# A Nanobody Against a YCII-Related Domain Protein, Round by Round

Our target is a bacterial YCII-related domain-containing protein, and our binder is a nanobody.

Target sequence: MHALAKRLTTEEIKRAWMGWFTKYGDKFTDSGNPFMPGKEVTSAEVKDLPHDKNAITGYSIIKAESMDEALKIAQDCPMITSMRVYEAATM

Starting nanobody: DVQLVESGGGLVQPGGSLRLSCAASGDISDIVRTGWYRQAPGKQRELVATIFINGSLQYADSVKGRFTISRDNAKNTVYLQMNSLRPEDTAVYYCNAKKLMSGGHLASYWGQGTLVTVSS

The two are predicted to dock like this:
């Protein structure tokens, strides 16, 4: 997995993302934006969050029939590090 | 690096029709979706219709059955056919394209907008 990401050209990476958006693009209600470095606020303080490999660096919002569907979409993503998936409750 | 030019707006009576055009030029490779948004005075910009690279179409509930989005790939133009227009459709209509950039994020490109007024 990691060797594939290290060896890909810019064009090959873009084509992988194009494939993902072609397959699932109509599921996205918001394709998201990359995040600038973030901060954490508690009752006691405001702290800068690290913008390293473990930081959350962007978001997307999709409409899926189930969590299982959302997880399959996320697993097909060409991103290698990780993706955190949450279901927003319908009120 | 993508230029979008809307046209076709104007004044129309309720029940009338208009056809909006969004002509794209520049580096239009890797556009994954193109859509129409509208903004009425004092309101938030809202999605009207989208056409995706895979051919899927989506519409806001308020326009379903009255508006049709389509694409002419030879002219790099996306159309919005607006029928049975109502005063509530009065807004500035904007074309938006999402282009896939290196690194997997989508860049937004917007046109200048075209005004549609529906009034007796």
């Amino acid at each position: 997995m990691h060797a594939l990401a290290k060896r890909l050209t810019t064009e090959e990476i873009k084509r992988a993302w194009m494939g993902w958006f072609t397959k699932y693009g109509d599921k996205f209600t918001d394709s998201g934006n990359p995040f600038m470095p973030g901060k954490e606020v508690t009752s006691a303080e405001v702290k800068d969050l690290p913008h390293d490999k473990n930081a959350i660096t962007g978001y997307s919002i999709i409409k899926a029939e189930s969590m299982d569907e959302a997880l399959k979409i996320a697993q097909d993503c060409p991103m290698i590090t990780s993706m955190r998936v949450y279901e927003a409750a319908t009120m | 690096d993508v230029q979008l030019v809307e046209s076709g707006g104007g004044l129309v009576q309720p029940g009338g029709s208009l056809r909006l055009s969004c002509a794209a030029s520049g580096d239009i490779s890797d556009i994954v979706r193109t859509g129409w948004y509208r903004q009425a005075p004092g309101k938030q910009r809202e999605l009207v219709a989208t056409i995706f690279i895979n051919g899927s179409l989506q519409y806001a509930d308020s326009v379903k059955g009255r508006f049709t989005i389509s694409r002419d790939n030879a002219k790099n133009t996306v159309y919005l056919q607006m029928n049975s227009l109502r005063p509530e459709d009065t807004a500035v209509y904007y074309c938006n394209a999402k282009k896939l950039m290196s690194g997997g994020h989508l860049a937004s490109y917007w046109g200048q907008g075209t005004l549609v007024t529906v009034s007796s």

Residue numbers simply count along each chain as shown, not by an antibody scheme. Everything that follows, structures and outcomes alike, is computed by a prediction model rather than measured, and real binding may differ.

## Round 1: F52K

The first substitution is F52K, in the second binding loop, CDR2. It is predicted to weaken binding, so the starting design stays the incumbent. Phe52 is a large aromatic side chain; Lys52 is long, flexible and positively charged. The model cannot settle on a reliable placement for the nanobody with either residue, so there are no trustworthy contacts to explain the drop.

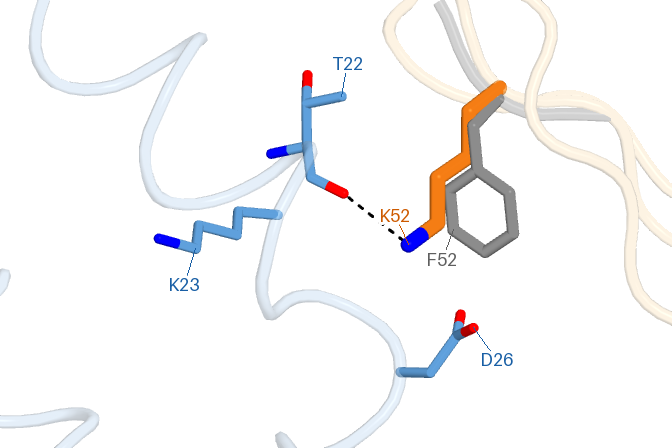
Close-up of F52K, with the old side chain in gray, the new one in orange and the target's Thr22, Lys23 and Asp26 in blue. Dashes in these pictures mark polar contacts in a single prediction; the text counts only contacts that most of the models share.

## Round 2: K98W, L100F, L106S

Now three substitutions arrive together in the long third loop, CDR3: K98W, L100F and L106S. Their combined effect on target engagement is a predicted reduction relative to the incumbent, which stays as it was. Position 98 trades a positive charge for a bulky aromatic ring, position 100 trades one hydrophobic residue for another, and position 106 goes from greasy to small and polar. The placement is uncertain before and after, and the three changes can't be separated.

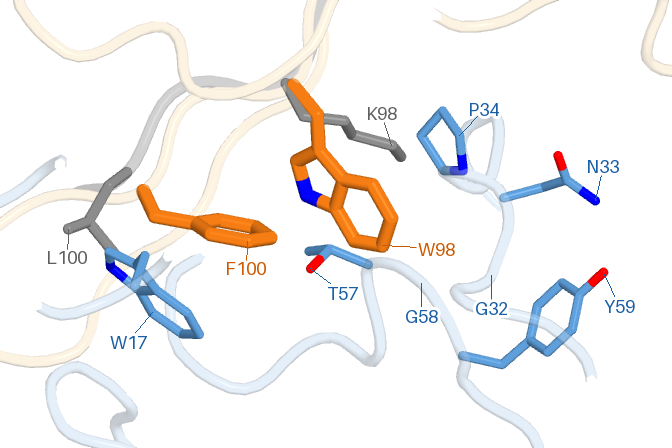
Close-up of K98W and L100F, with the target's Trp17, Gly32, Asn33, Pro34, Thr57, Gly58 and Tyr59.

## Round 3: D30G

We move to the first loop, CDR1, with the single substitution D30G. It seems that this variant binds the target less strongly than the incumbent, by the model's estimate, and it is set aside. Asp30 carries a negative charge, while Gly30 has no side chain at all and leaves the backbone more flexible. With no dependable pose on either side, we can't say what the aspartate was contributing.

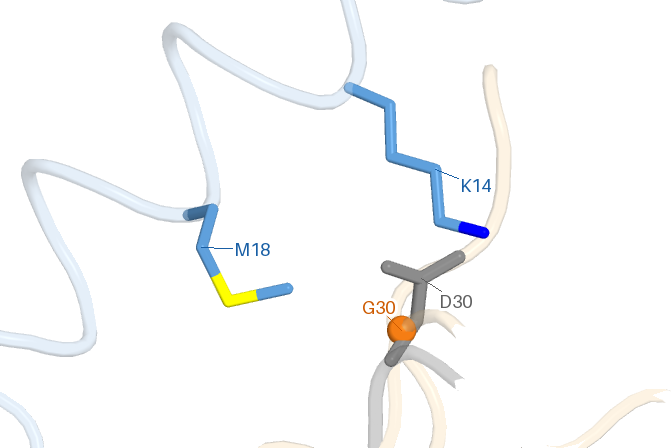
Close-up of D30G, with the target's Lys14 and Met18.

## Round 4: L106A

Back in CDR3, the substitution is L106A on its own. Carrying it, the binder is expected to attach to the target less firmly, and the incumbent holds. Alanine is still hydrophobic but much smaller than leucine, so it offers less surface to bury. That may matter here, but the nanobody's position on the target is still unresolved, and the contacts can't confirm it.

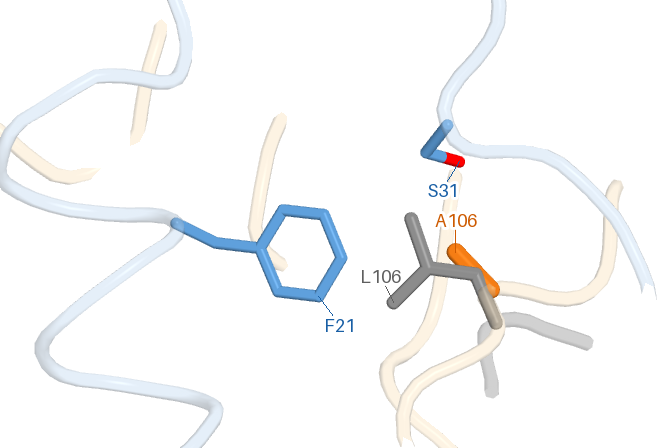
Close-up of L106A, with the target's Phe21 and Ser31.

## Round 5: D30F, F52M

This round pairs D30F in CDR1 with F52M in CDR2. Given the pair, the model expects improved binding, and this becomes the new incumbent.

It also brings the first confident contacts. The binder's Phe30 lies against the target's Lys14, Arg15 and Met18, and its Met52 sits against Phe21 and Gly25. Position 30 now offers a hydrophobic ring where a charged side chain stood, which may suit a neighbour like Met18. The two substitutions came together, so neither can claim the gain alone.

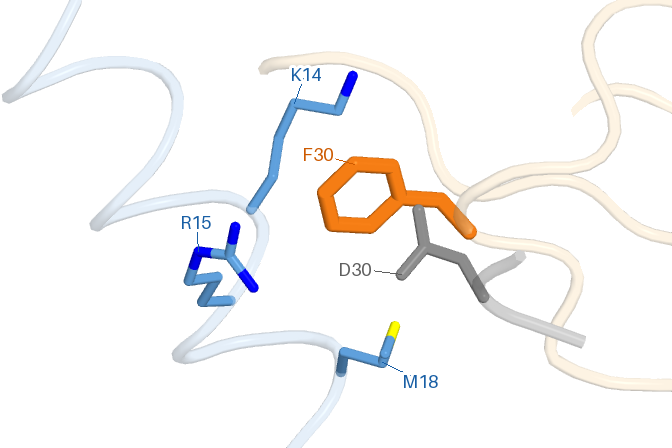
Close-up of D30F, with the target's Lys14, Arg15 and Met18.

## Round 6: F30D, V32I, Q58R

Three substitutions go onto the new incumbent: F30D and V32I in CDR1, and Q58R in CDR2. Together they are predicted to weaken binding, and none is kept.

In the incumbent, Phe30 covers Lys14, Arg15 and Met18, Val32 makes only slight contact with Met18, and the Gln58 side chain hydrogen-bonds to the backbone of the target's Thr29. In the variant the confident pose is gone, and these contacts with it. Losing Phe30's hydrophobic surface may contribute, but the trio can't be untangled.

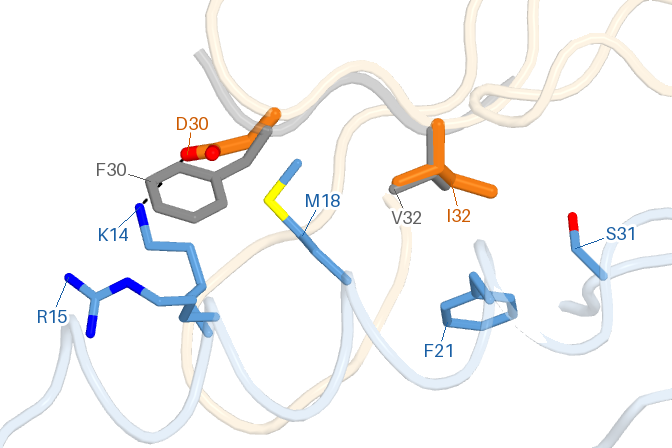
Close-up of F30D and V32I, with the target's Lys14, Arg15, Met18, Phe21 and Ser31.

## Round 7: K98Q, L106W

Two CDR3 substitutions come next, K98Q and L106W. Their effect on target engagement is predicted to be a large reduction relative to the incumbent, which remains in place.

The incumbent's Lys98 side chain hydrogen-bonds to the backbone of Gly32 and to Asn33, while Leu106 nestles against Phe21 and Ser31. With Gln98 and Trp106, no reliable pose survives. Glutamine is shorter than lysine and uncharged, so it may not replace those polar contacts, though Trp106 could equally be to blame.

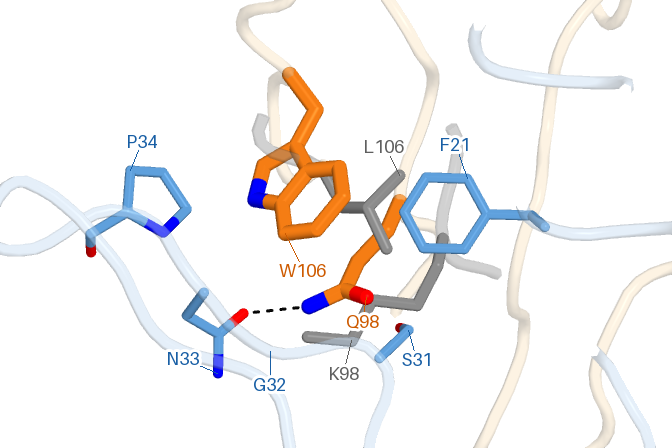
Close-up of K98Q and L106W, with the target's Phe21, Ser31, Gly32, Asn33 and Pro34.

## Round 8: I53P, S102D, L106A

Here I53P in CDR2 joins S102D and L106A in CDR3. It seems that this variant binds less strongly than the incumbent, again as a prediction, and we leave it behind.

Ile53 had been resting on the target's Met18 and Thr22, and Leu106 on Phe21 and Ser31; Ser102 only grazed Lys14. All of that becomes uncertain. Two of the three changes swap out a hydrophobic side chain that was in contact, which is a likely part of the cost, but no single change is isolated.

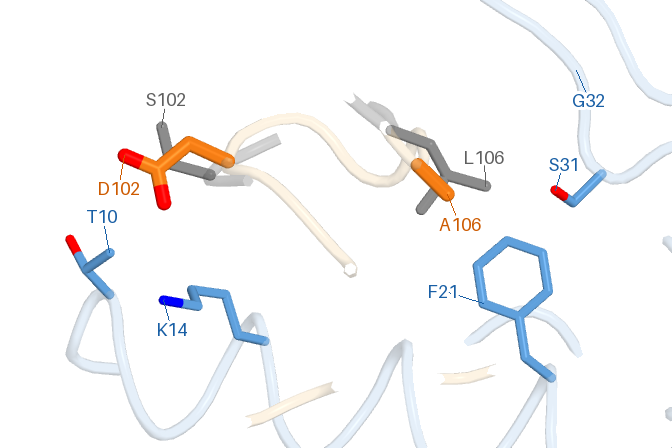
Close-up of S102D and L106A, with the target's Thr10, Lys14, Phe21, Ser31 and Gly32.

## Round 9: S56R, G104R

Two arginines go in: S56R in CDR2 and G104R in CDR3. Carrying them, the binder is expected to hold the target far less firmly, so the incumbent is unchanged.

Ser56 is small, and its side chain hydrogen-bonds to the backbone of the target's Asp26. Gly104 has only a light touch on Trp17. Neither contact remains reliable in the variant. Arginine is much larger than serine or glycine, and its bulk may not fit at one or both places.

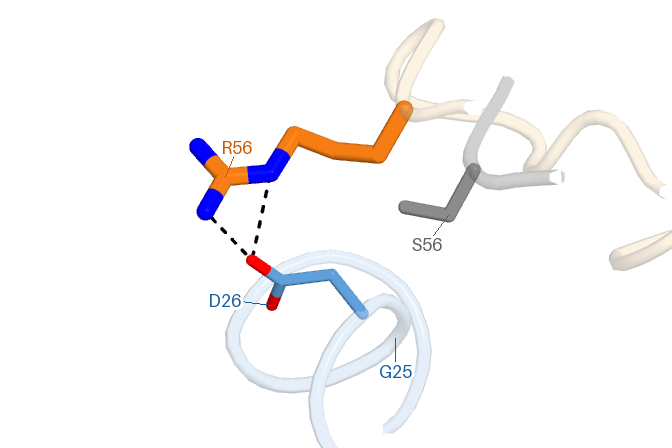
Close-up of S56R, with the target's Gly25 and Asp26.

## Round 10: R33E

A single substitution in CDR1 now, R33E, which reverses a charge. Given this change, the model expects improved binding, and Glu33 joins the incumbent.

Arg33's side chain had been hydrogen-bonded to the backbone of Thr29; Glu33 hydrogen-bonds to Ser31 instead. Nearby, the binder's Lys98 gives up its bond to Asn33, gains one to Ser31, and forms a salt bridge with the target's Asp30. Met52 also reaches Ser31, while His105 leaves Pro34. The new pairing of opposite charges between Lys98 and Asp30 is a reasonable candidate for the gain.

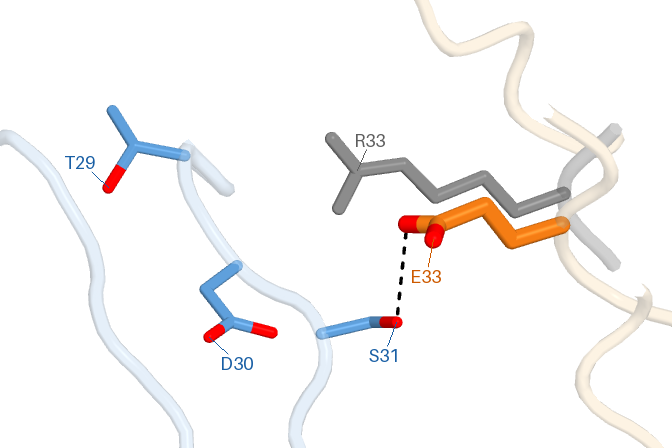
Close-up of R33E, with the target's Thr29, Asp30 and Ser31.

## Round 11: G104W, H105P

Neighbours in CDR3 change together: G104W and H105P. The pair is predicted to have almost no effect on binding, and the incumbent stays.

Yet the contacts shift a great deal. Gly104 barely met Trp17, whereas Trp104 lies against Trp17, Phe21, Gly58 and Tyr59 and hydrogen-bonds to Ser60. His105 loses its hydrogen bond to Thr57, and Pro105 packs against Pro34, Thr57 and Gly58. Elsewhere, Met52 lets go of Phe21 and Ser31, and Lys98 drops its bond to Ser31. Perhaps the gains and losses roughly cancel.

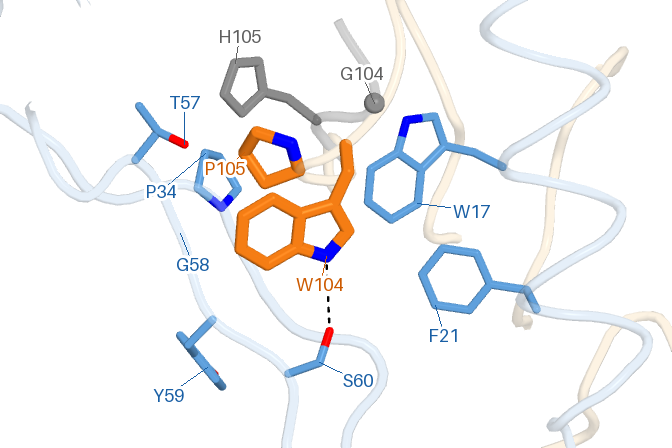
Close-up of G104W and H105P, with the target's Trp17, Phe21, Pro34, Thr57, Gly58, Tyr59 and Ser60.

## Round 12: F30H, E33H, L100W

This round combines F30H and E33H in CDR1 with L100W in CDR3. Their joint effect on target engagement is a predicted steep reduction relative to the incumbent, which carries on.

Phe30 had been covering Glu11, Lys14, Arg15 and Met18; Glu33 was bonded to Ser31; Leu100 was set against Trp17, Met18 and Phe21. The variant has no dependable pose. Histidine is more polar than phenylalanine and tryptophan is bulkier than leucine, so either could disturb the hydrophobic contacts, but the round doesn't say which does.

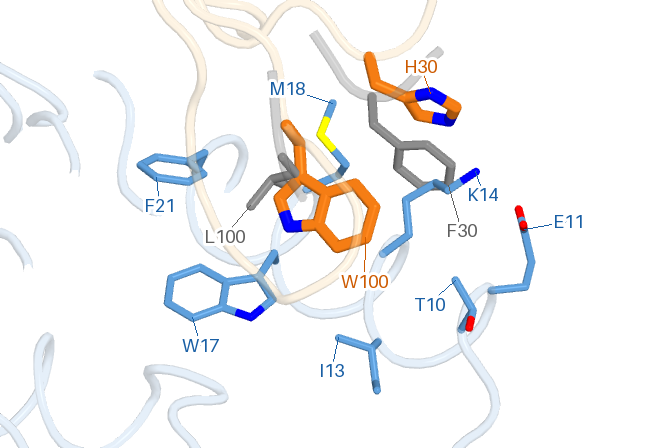
Close-up of F30H and L100W, with the target's Thr10, Glu11, Ile13, Lys14, Trp17, Met18 and Phe21.

## Round 13: F30D, S102L

F30D returns, this time with S102L in CDR3. It seems that the variant binds less strongly than the incumbent, on the model's reckoning, and it is dropped.

This time the pose holds, so we can see the exchange. Asp30 forms a salt bridge with the target's Lys14 but gives up Phe30's broad contact with Glu11, Lys14, Arg15 and Met18. Leu102 settles against Thr10 and Lys14, which Ser102 only brushed. His105 gains Pro34, and Met52 loses Phe21. One charge pair may not repay the lost hydrophobic surface.

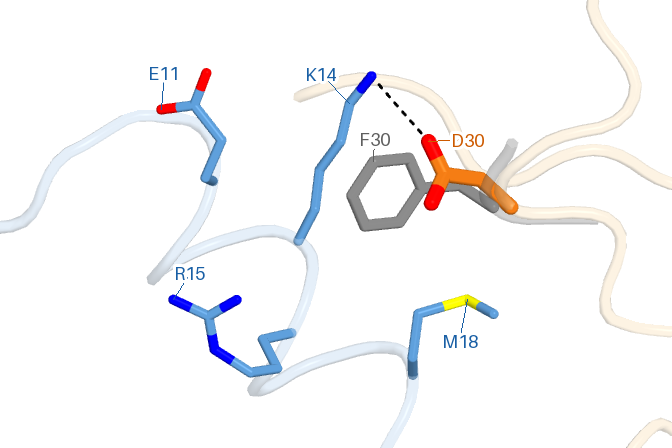
Close-up of F30D, with the target's Glu11, Lys14, Arg15 and Met18.

## Round 14: L106W

L106W appears again, now alone. Carrying it, the binder is predicted to attach less firmly, and Leu106 stays in the incumbent.

Trp106 keeps the contacts with Phe21 and Ser31 and adds Asn33 and Pro34, so on paper it touches more of the target. The visible loss is next door, where the binder's Ser108 no longer hydrogen-bonds to Asn33. The larger ring may be crowding its surroundings. More contact does not automatically mean better predicted binding.

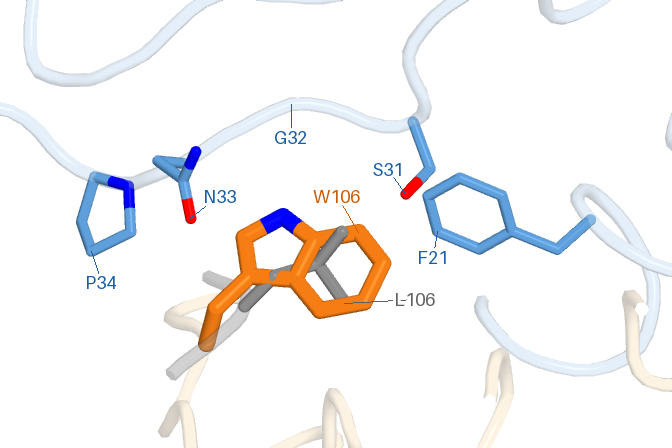
Close-up of L106W, with the target's Phe21, Ser31, Gly32, Asn33 and Pro34.

## Round 15: M52E, I53T

Two adjacent CDR2 residues change, M52E and I53T. Given both, the model expects severely diminished binding, and the incumbent survives intact.

Met52 had been in contact with Phe21 and Ser31, and Ile53 with Met18, Phe21 and Thr22. The variant has no trustworthy pose. Both changes make a hydrophobic spot more polar, one of them with a full negative charge, which is probably a poor match for Met18 and Phe21.

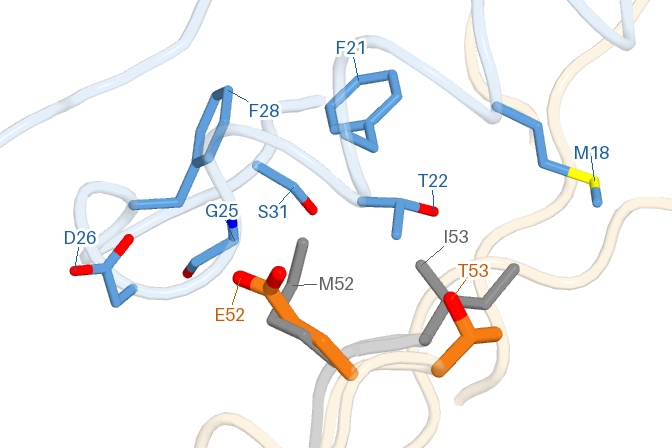
Close-up of M52E and I53T, with the target's Met18, Phe21, Thr22, Gly25, Asp26, Phe28 and Ser31.

## Round 16: G104W, H105P, L106P

The round 11 pair comes back with a third neighbour: G104W, H105P and L106P. Together they are predicted to improve binding by a wide margin, and the trio enters the incumbent.

Trp104 again covers Trp17, Phe21, Gly58 and Tyr59, bonds to Ser60, and now reaches Met83. Pro105 meets Asn33, Pro34 and Gly58. Pro106 keeps Leu106's contacts with Phe21 and Ser31 and adds Gly32. Glu33 gains a side-chain bond to the backbone of Ser31, despite sitting near the like-charged Asp30, while Lys98 loses its bonds to Ser31 and Gly32. Since the first two substitutions alone changed little, L106P appears decisive in their company, perhaps because proline stiffens the loop.

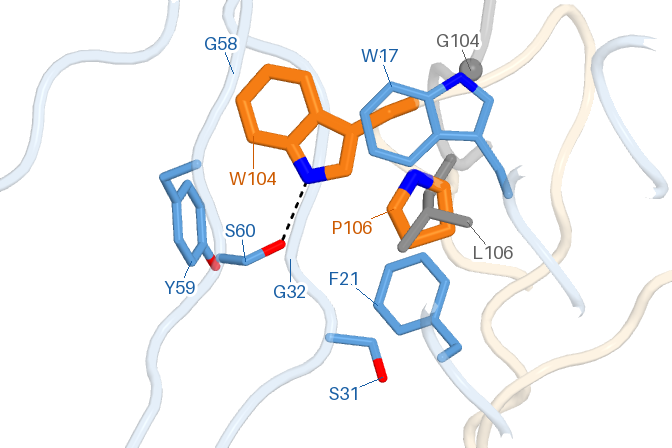
Close-up of G104W and L106P, with the target's Trp17, Phe21, Ser31, Gly32, Gly58, Tyr59 and Ser60.

## Round 17: Q58K, W104G

Q58K in CDR2 comes with W104G, which takes position 104 back to glycine. The effect on target engagement is a predicted reduction relative to the incumbent, so neither is adopted.

Gln58's side-chain bond to the backbone of Thr29 disappears, and Lys58 only skims Asp26 and Phe28. Gly104 keeps just a trace of Trp17, losing the rest of tryptophan's contacts and the bond to Ser60. Small gains by Met52, Lys98 and Pro105 around Ser31 and Gly32 don't make up for it. The loss of the large aromatic surface is a likely factor, though Q58K may share the blame.

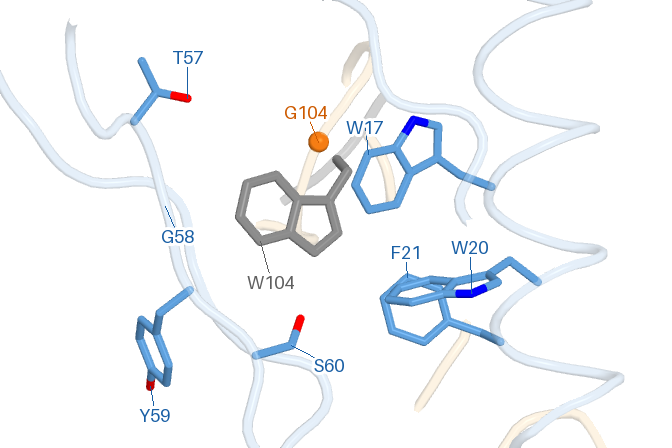
Close-up of W104G, with the target's Trp17, Trp20, Phe21, Thr57, Gly58, Tyr59 and Ser60.

## The design we end with

The best design is the one from round 16, carrying D30F, R33E, F52M, G104W, H105P and L106P. It is predicted to bind far better than the start, in a confident pose.

Final nanobody: DVQLVESGGGLVQPGGSLRLSCAASGDISFIVETGWYRQAPGKQRELVATIMINGSLQYADSVKGRFTISRDNAKNTVYLQMNSLRPEDTAVYYCNAKKLMSGWPPASYWGQGTLVTVSS

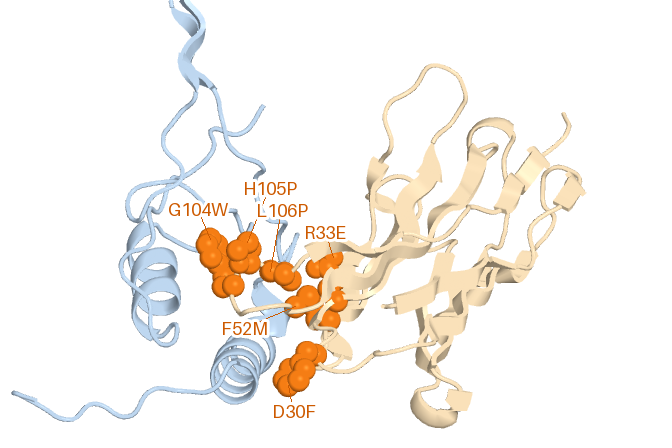
The whole final complex, with the target in pale blue, the binder in pale orange and the side chains that differ from the start as orange spheres.

## What this target wants from a binder

The predictions favor a hydrophobic core set against the target's Trp17, Met18 and Phe21. The binder's Phe30, Val32, Met52, Ile53, Leu100 and Trp104 supply it. At position 30, a large aromatic does best: aspartate loses each time it replaces Phe30, even when it finds a salt bridge, though always with other changes alongside. At 52, methionine is favored and charged residues fare badly. At 53 and 100, the incumbent's Ile and Leu outlast every alternative, but those alternatives never came alone.

Around this core, the predictions favor a polar rim. Ser56 and Gln58 reach the backbone of Asp26 and Thr29, and larger charged replacements there always sit in losing combinations. Lys98 pairs with the target's Asp30, and Glu33, the clearest single gain, bonds to Ser31.

Finally, the CDR3 tip favors Trp104, Pro105 and Pro106 as a set. Position 106 is particular: alanine and tryptophan each lose there alone, and proline succeeds beside the other two but is untested without them. The things to avoid are charge or lost bulk in the hydrophobic core, oversized side chains at the snug rim, and the assumption that more contacts must mean tighter predicted binding.